# Refining a nanobody against a Flavobacterium N-acetyltransferase

A lysine on a helix, within reach of two nanobody loops, is the landmark of this site on a Flavobacterium N-acetyltransferase. Every structure and binding effect described here is computed; none has been measured.

Target sequence: MSTAKDTTFNVNEQQSRYELHVGEHTAIIDYIKKDDVLFMNHTEAPQALRGTGAAKKLVENALQHAANRGYKVVPNCSYVAKYITEHPEWQAVLADKTAM

Starting nanobody: QVQLVESGGGSAQPGGSLRLSCAVSGSLSDILFLGWFRQAPGKQRELVARIFVVNDFTNYADSVKGRFTISRDNGWNTVYLQSNSLKPEDSAVYYCNVIDLNKETPDLDDYWGQGTQVTVSS

Predicted starting complex, target first:
């Protein structure tokens, strides 16, 4: 069981991923960065974190970080794509199809 | 019942073109992705091209960029793959794919067609 004190969001630029550490468990979003565009290609969360809201918190923090840095996002992983579809306020963070 | 039916496959010469079509029917909730995958004998199925429906952003495998174009009609009932400058390594069974939201669970529904063969001869 983890508390708010045990939850840490980290931007791991060395491994090109966002991390949410919840106790001993880590959920991640892997990305490839090209210029100011993040291709979010993979989301992974341990079974222990399923149903806890951790994946949602990870995606929210990752999108907020991207927005704060002026990055645009291509949500190639299904979880991030699903999240943005369900929360249209985040559509402004999406890469324009013409930016390819 | 959701159905995906591919057509437009066949034989082509190197450098030729084929236009693949996928007819999509049935009850779908909120489609996330419309796409094309392919599988050659002895290989794993790989992404060829995909549309993120929210903003029509398209993504392509590196091996087909500049040669293939994914598109759709003014909805989601038909998805196309215009395959130009074909090479023998493009020979595969091509599958249409739809990823849809499941309204009753946090899961996604992943639908596949039966596939259409593309053969590029030498």
């Amino acid at each position: 069981m983890s508390t708010a004190k045990d939850t840490t969001f980290n931007v791991n630029e060395q491994q090109s991923r966002y991390e949410l550490h919840v106790g001993e468990h880590t959920a991640i979003i892997d990305y490839i960065k090209k210029d100011d565009v993040l291709f979010m290609n993979h989301t992974e969360a341990p079974q222990a974190l399923r149903g806890t809201g951790a994946a949602k918190k990870l995606v929210e923090n990752a999108l907020q970080h991207a927005a704060n840095r002026g990055y645009k996002v291509v949500p190639n992983c299904s979880y991030v794509a699903k999240y943005i579809t369900e929360h249209p306020e985040w559509q402004a963070v999406l890469a324009d199809k013409t930016a390819m | 019942q959701v159905q995906l039916v591919e057509s437009g496959g066949g034989s082509a010469q190197p450098g030729g073109s084929l236009r693949l079509s996928c007819a999509v029917s049935g009850s779908l909730s909120d489609i996330l992705f419309l796409g094309w995958f392919r599988q050659a004998p002895g290989k794993q199925r790989e992404l060829v091209a995909r549309i993120f429906v929210v903003n029509d952003f398209t993504n392509y495998a590196d091996s087909v960029k500049g040669r293939f174009t994914i598109s759709r009609d003014n909805g989601w009932n038909t998805v196309y793959l215009q395959s130009n400058s074909l090479k023998p390594e493009d020979s595969a069974v091509y599958y249409c794919n739809v990823i849809d939201l499941n309204k009753e669970t946090p899961d996604l529904d992943d639908y596949w067609g039966q596939g259409t063969q593309v053969t590029v001869s030498s």

Residues are numbered sequentially along each chain, not by an antibody scheme. The landmark is the target's Lys82, met by the binding loops CDR1 and CDR3, while CDR2 reaches toward the stretch from Leu94 to Met100. All mutations are in the nanobody, and each mutant is compared with the parent sequence, the best design so far.

1. Valine goes in place of Leu108, a CDR3 residue touching the target's Ser78 and Lys82. The modelled interface improves, and this mutant becomes the parent sequence. Valine touches only Ser78, but the backbone of nanobody residues 105 and 106 now hydrogen-bonds to Lys82, and Leu101 reaches the target's Glu86. The smaller side chain may let the loop settle differently.

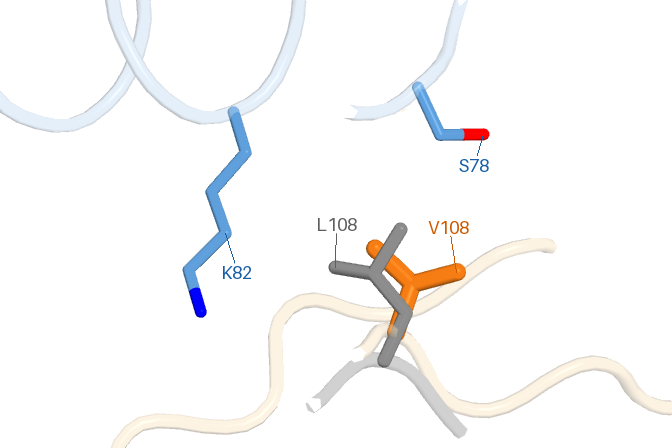
Valine (new, orange) in place of Leu108 (old, gray), with the target's Ser78 and Lys82 in blue. Throughout, dashed lines are the polar contacts of just the one model drawn; the text goes by what most predictions agree on, which may be fewer bonds.

2. This mutant has tyrosine in place of Asn55 and glutamate in place of Asp107. In CDR2, Asn55 touches the target's Leu94 and hydrogen-bonds to its Ala95 backbone; in CDR3, the Asp107 backbone bonds to Lys82. The pair is predicted to weaken binding and is dropped. Glutamate keeps its backbone bond, while tyrosine bonds to the target's Ile84 backbone instead of Ala95. The ring may displace its neighbours, whose contacts shift, but either mutation could be responsible.

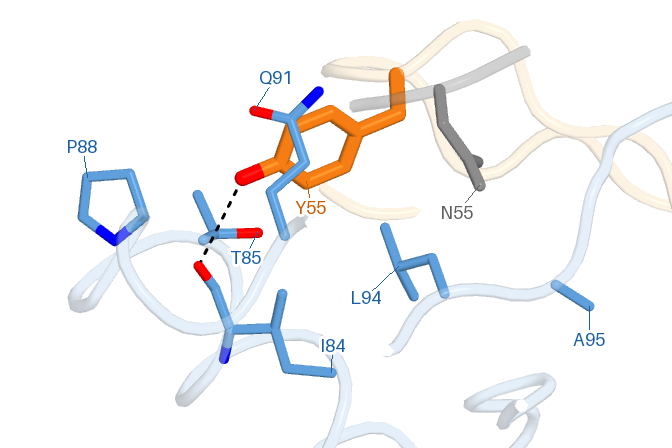
Tyrosine in place of Asn55, with target residues including Ile84, Gln91, Leu94 and Ala95.

3. Phe57 of CDR2 lies against the target's Val74, Ala95, Asp96 and Lys97. With tryptophan in its place, predicted binding is about the same, so phenylalanine stays. The larger ring also reaches the target's Phe39 and Met100, though one CDR3 bond to Lys82 disappears. Either aromatic seems to cover this patch adequately.

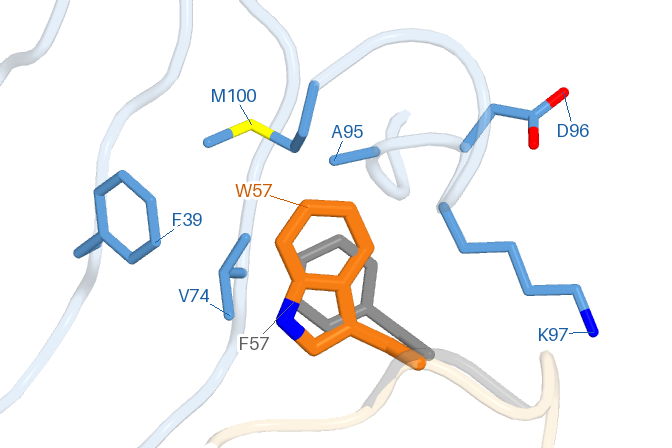
Tryptophan in place of Phe57, among the target's Phe39, Val74, Ala95, Asp96, Lys97 and Met100.

4. Leucine is tried in place of Phe33, a CDR1 residue resting on the target's Ala81. The mutant is a far poorer predicted binder and is discarded. It cannot be placed reliably on the target. One small contact hardly explains this, so the ring may also support the nanobody's own loops.

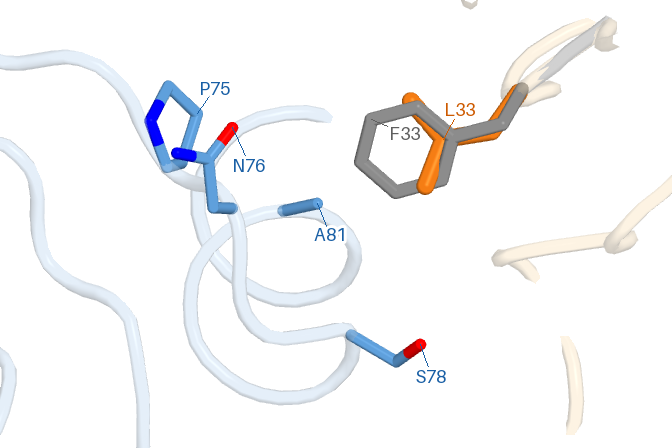
Leucine in place of Phe33, overlaid on the parent's pose near the target's Pro75, Asn76, Ser78 and Ala81.

5. Leucine in place of Asn55 changes only the residue that meets the target's Leu94 and Ala95. The modelled interface deteriorates sharply, and asparagine is kept. No dependable binding arrangement emerges. Leucine is similar in size but cannot hydrogen-bond through its side chain, suggesting that the link to the Ala95 backbone matters.

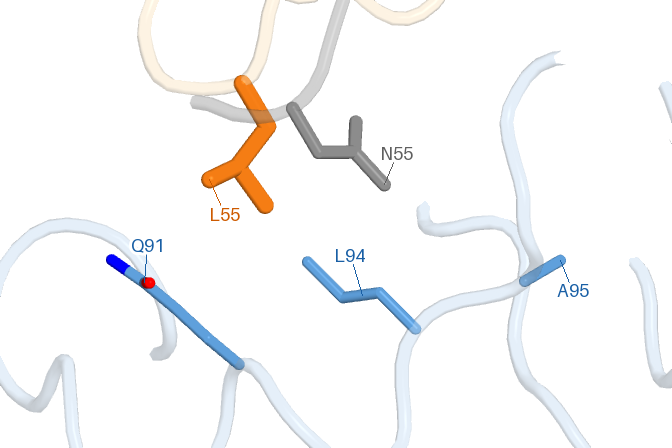
Leucine in place of Asn55, near the target's Gln91, Leu94 and Ala95.

6. Aspartate goes in place of Leu101, which in CDR3 touches the target's Lys82 and Glu86. The mutant is predicted to bind better and takes over as parent. Aspartate forms a salt bridge with Lys82, although it sits near the like-charged Glu86 and two backbone bonds to Lys82 are lost. A polar group probably suits these charged neighbours better than a hydrocarbon does.

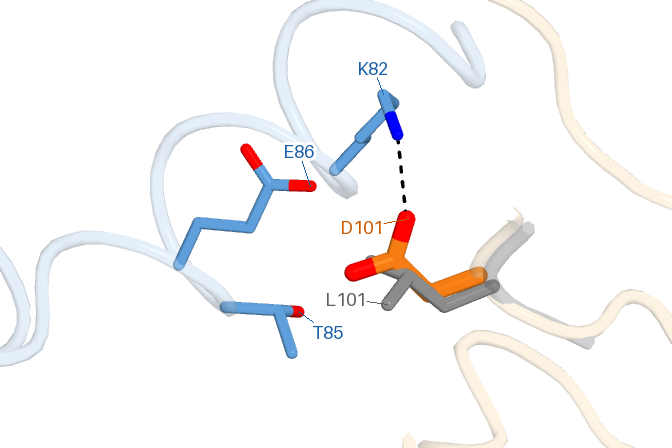
Aspartate in place of Leu101, beside the target's Lys82, Thr85 and Glu86.

7. The nanobody's Arg50, in CDR2, hydrogen-bonds to the backbone of the target's Asn76. Threonine in its place is predicted to weaken binding greatly, so arginine remains. The mutant's position on the target becomes uncertain, plausibly because threonine is too short to make that bond.

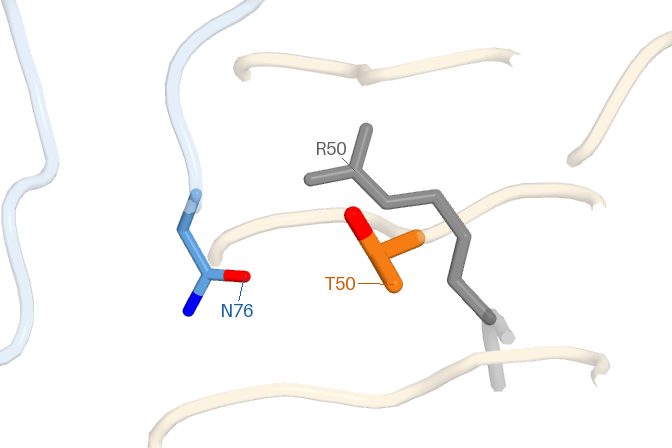
Threonine in place of the nanobody's Arg50, with the target's Asn76.

8. Isoleucine is put in place of Leu32, a CDR1 residue lying against the target's Lys82 and Thr85. This is a better predicted binder and the new parent. Isoleucine keeps both contacts and adds the target's Ala81, while the nanobody's Phe52 gains Ile84. Branching closer to the backbone appears to fit this helix face more snugly.

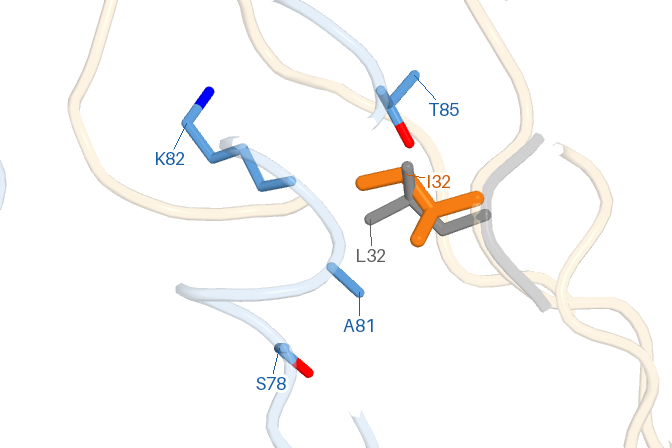
Isoleucine in place of Leu32, with the target's Ser78, Ala81, Lys82 and Thr85.

9. Two CDR3 mutations come together: glutamate in place of Asp107 and histidine in place of Val108. In the current parent, Asp107 forms a salt bridge with the target's Arg50 and a backbone bond to Lys82, while Val108 touches Ser78 and Lys82. The modelled interface deteriorates, and neither is kept. Glutamate loses the salt bridge and histidine the Lys82 contact; either loss could contribute.

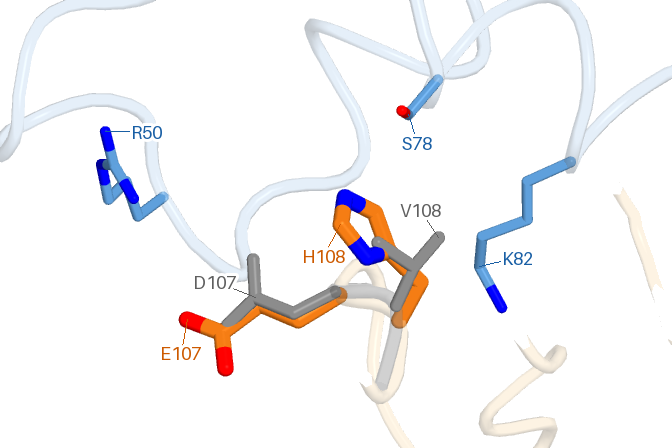
Glutamate in place of Asp107 and histidine in place of Val108, with the target's Arg50, Ser78 and Lys82.

10. Phe52 of CDR2 sits among the target's nonpolar Pro75, Ala81, Ile84 and Leu94. Tyrosine in its place leaves predicted binding essentially unchanged and is not adopted. It hydrogen-bonds to the Ala81 backbone but loses Ile84, and Phe57 loses the target's Met100. These effects may roughly cancel.

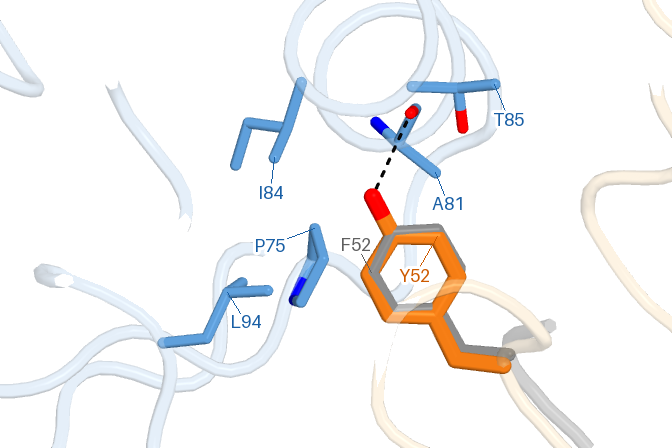
Tyrosine in place of Phe52, among the target's Pro75, Ala81, Ile84, Thr85 and Leu94.

11. Asparagine in place of Asp101 removes the charge that pairs with the target's Lys82 and lies near Glu86. The mutant is predicted to bind about as well, and aspartate stays. Asparagine hydrogen-bonds to both target residues, so polarity, more than negative charge itself, seems to be what this position needs.

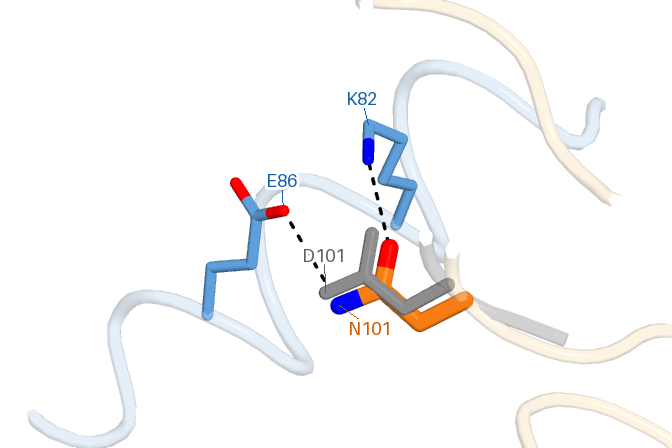
Asparagine in place of Asp101, with the target's Lys82 and Glu86.

12. In CDR3, valine goes in place of Ile99, which has no lasting target contact, and methionine in place of Pro106, which only grazes the target's Arg50, Tyr79 and Lys82. The modelled interface holds level, and the parent stands. Valine stays out of contact, while methionine rests against Arg50 and Tyr79 without evident benefit.

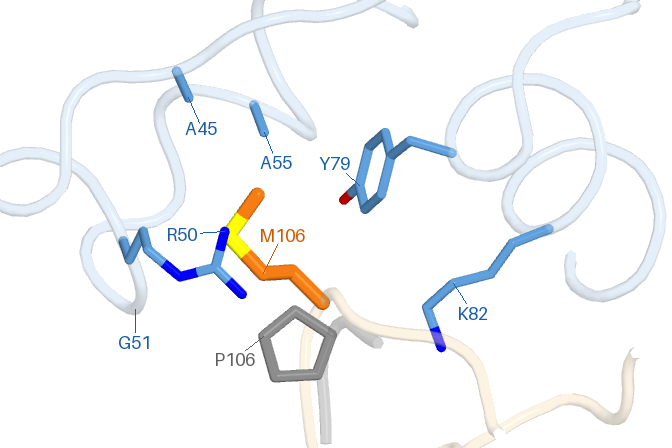
Methionine in place of Pro106, with target residues including Arg50, Tyr79 and Lys82.

13. Glutamate is tried in place of Asn102, whose backbone in CDR3 bonds to the target's Lys82. Predicted binding hardly moves, so the mutation is set aside. The bond persists, as might be expected for a contact that does not use the side chain.

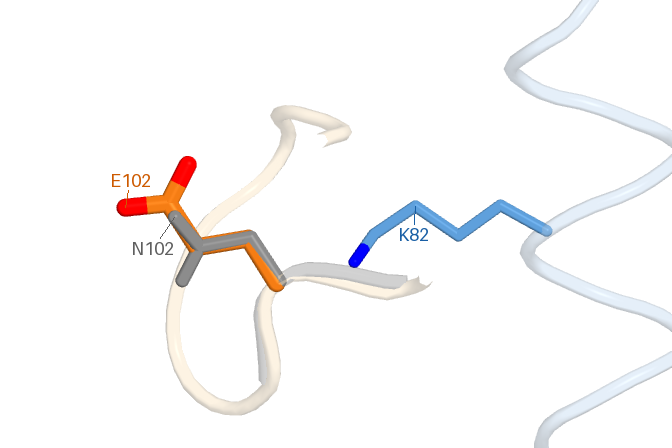
Glutamate in place of Asn102, with the target's Lys82.

14. This mutant carries aspartate in place of Asn55, the partner of the target's Leu94 and Ala95, and lysine in place of Asp107, the partner of its Arg50 and Lys82. It is predicted to bind far worse and is rejected. No trustworthy complex is obtained. Aspartate lacks asparagine's hydrogen-bond donor, and lysine would bring positive charge toward the target's Arg50, but their effects cannot be separated.

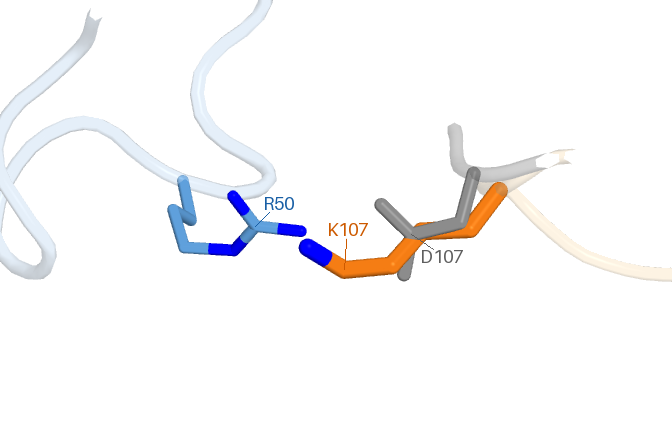
Lysine in place of Asp107, overlaid on the parent's pose with the target's Arg50.

15. Valine goes in place of Phe52, at the target's nonpolar patch, and lysine in place of Asp101, beside its Lys82 and Glu86. The modelled interface deteriorates severely, and both are dropped. Valine retains only Pro75, and the nanobody's Val54 loses the target's Thr85 and Gln91. Lysine forms a salt bridge with Glu86 instead of Lys82. An underfilled patch is a likely cause, though the charge reversal may share responsibility.

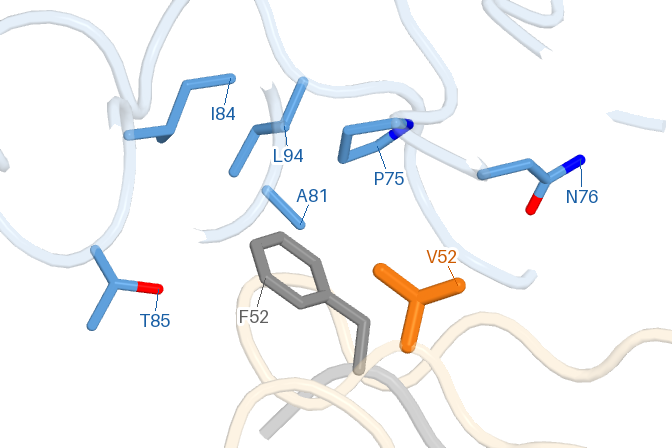
Valine in place of Phe52, with target residues including Pro75, Ala81, Ile84 and Leu94.

16. Lysine alone is put in place of Phe52, the ring touching the target's Pro75, Ala81, Ile84 and Leu94. The result is a much poorer predicted binder, so phenylalanine stays. The model finds no convincing placement, probably because a flexible, charged chain is a poor substitute for a ring on this nonpolar surface.

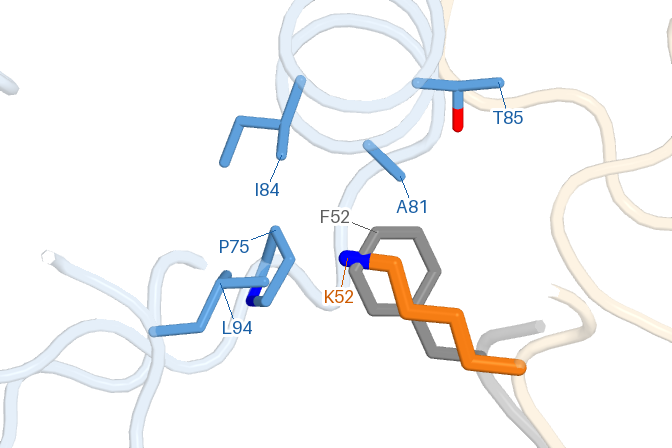
Lysine in place of Phe52, overlaid on the parent's pose near the target's Pro75, Ala81, Ile84, Thr85 and Leu94.

17. Asp30 in CDR1 just brushes the target's Thr85. With glutamate in its place, the modelled interface is neither better nor worse, and the parent is retained. The longer side chain does rest on Thr85, but this apparently peripheral contact adds little.

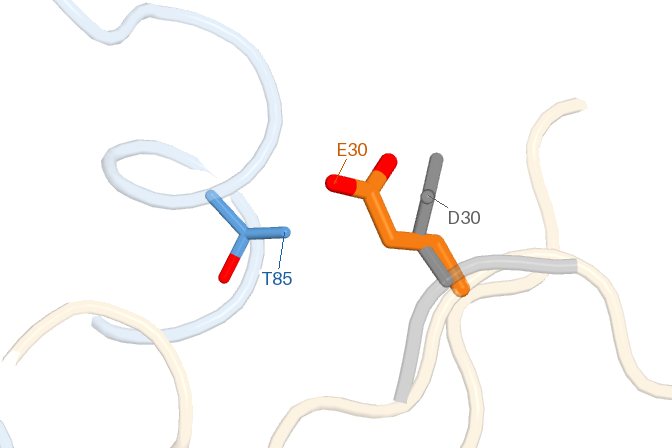
Glutamate in place of Asp30, with the target's Thr85.

18. Proline goes in place of Thr58, a CDR2 residue grazing the target's Met100, and tyrosine in place of Thr105, whose CDR3 backbone bonds to Lys82. Together they are predicted to strengthen binding, and both are kept. Proline touches the target's Lys97. Tyrosine nestles among its Ala55, Lys56, Tyr79, Lys82 and Tyr83 and hydrogen-bonds to the Tyr79 backbone. Meanwhile Phe33 gains contacts, and Asn102 and Val108 lose theirs. Tyrosine's broad footing is an appealing explanation, but neither mutation is tested alone.

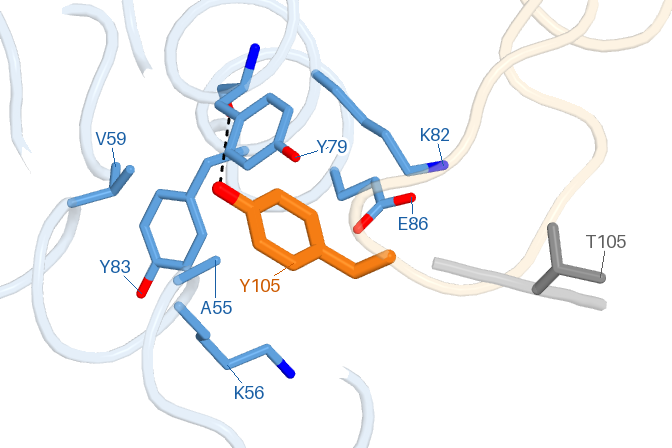
Tyrosine in place of Thr105, with the old nanobody overlaid on the new pose and target residues including Ala55, Lys56, Tyr79, Lys82 and Tyr83.

This last mutant is the best overall, carrying Ile32, Pro58, Asp101, Tyr105 and Val108. It is predicted to bind far better than the starting nanobody, and its interface is modelled with confidence.

Final nanobody: QVQLVESGGGSAQPGGSLRLSCAVSGSLSDIIFLGWFRQAPGKQRELVARIFVVNDFPNYADSVKGRFTISRDNGWNTVYLQSNSLKPEDSAVYYCNVIDDNKEYPDVDDYWGQGTQVTVSS

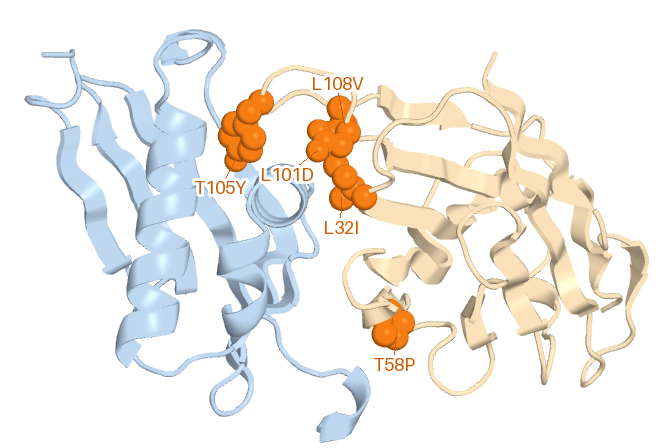
The whole final complex, with the target pale blue, the nanobody pale orange and side chains that differ from the start as orange spheres.

The predictions favor aromatic rings at nanobody positions 33, 52 and 57: phenylalanine by the target's Ala81, phenylalanine or tyrosine between Pro75 and Leu94, and phenylalanine or tryptophan by Val74 and Lys97. They also favor keeping the nanobody's Arg50 and Asn55, which hydrogen-bond to the target's backbone.

Around the target's Lys82, the preferred choices are isoleucine at 32, aspartate or asparagine at 101, and compact valine at 108. Tyrosine at 105 with proline at 58 is favored as a pair. Aspartate at 107, facing the target's Arg50, looks worth keeping, although it is only ever changed alongside another residue.

The predictions argue against removing the rings at 33 and 52, putting charge on the nonpolar patch, or giving up the hydrogen-bond donors at 50 and 55. Extra contacts alone, as at 30, 57 and 106, bring no clear predicted gain.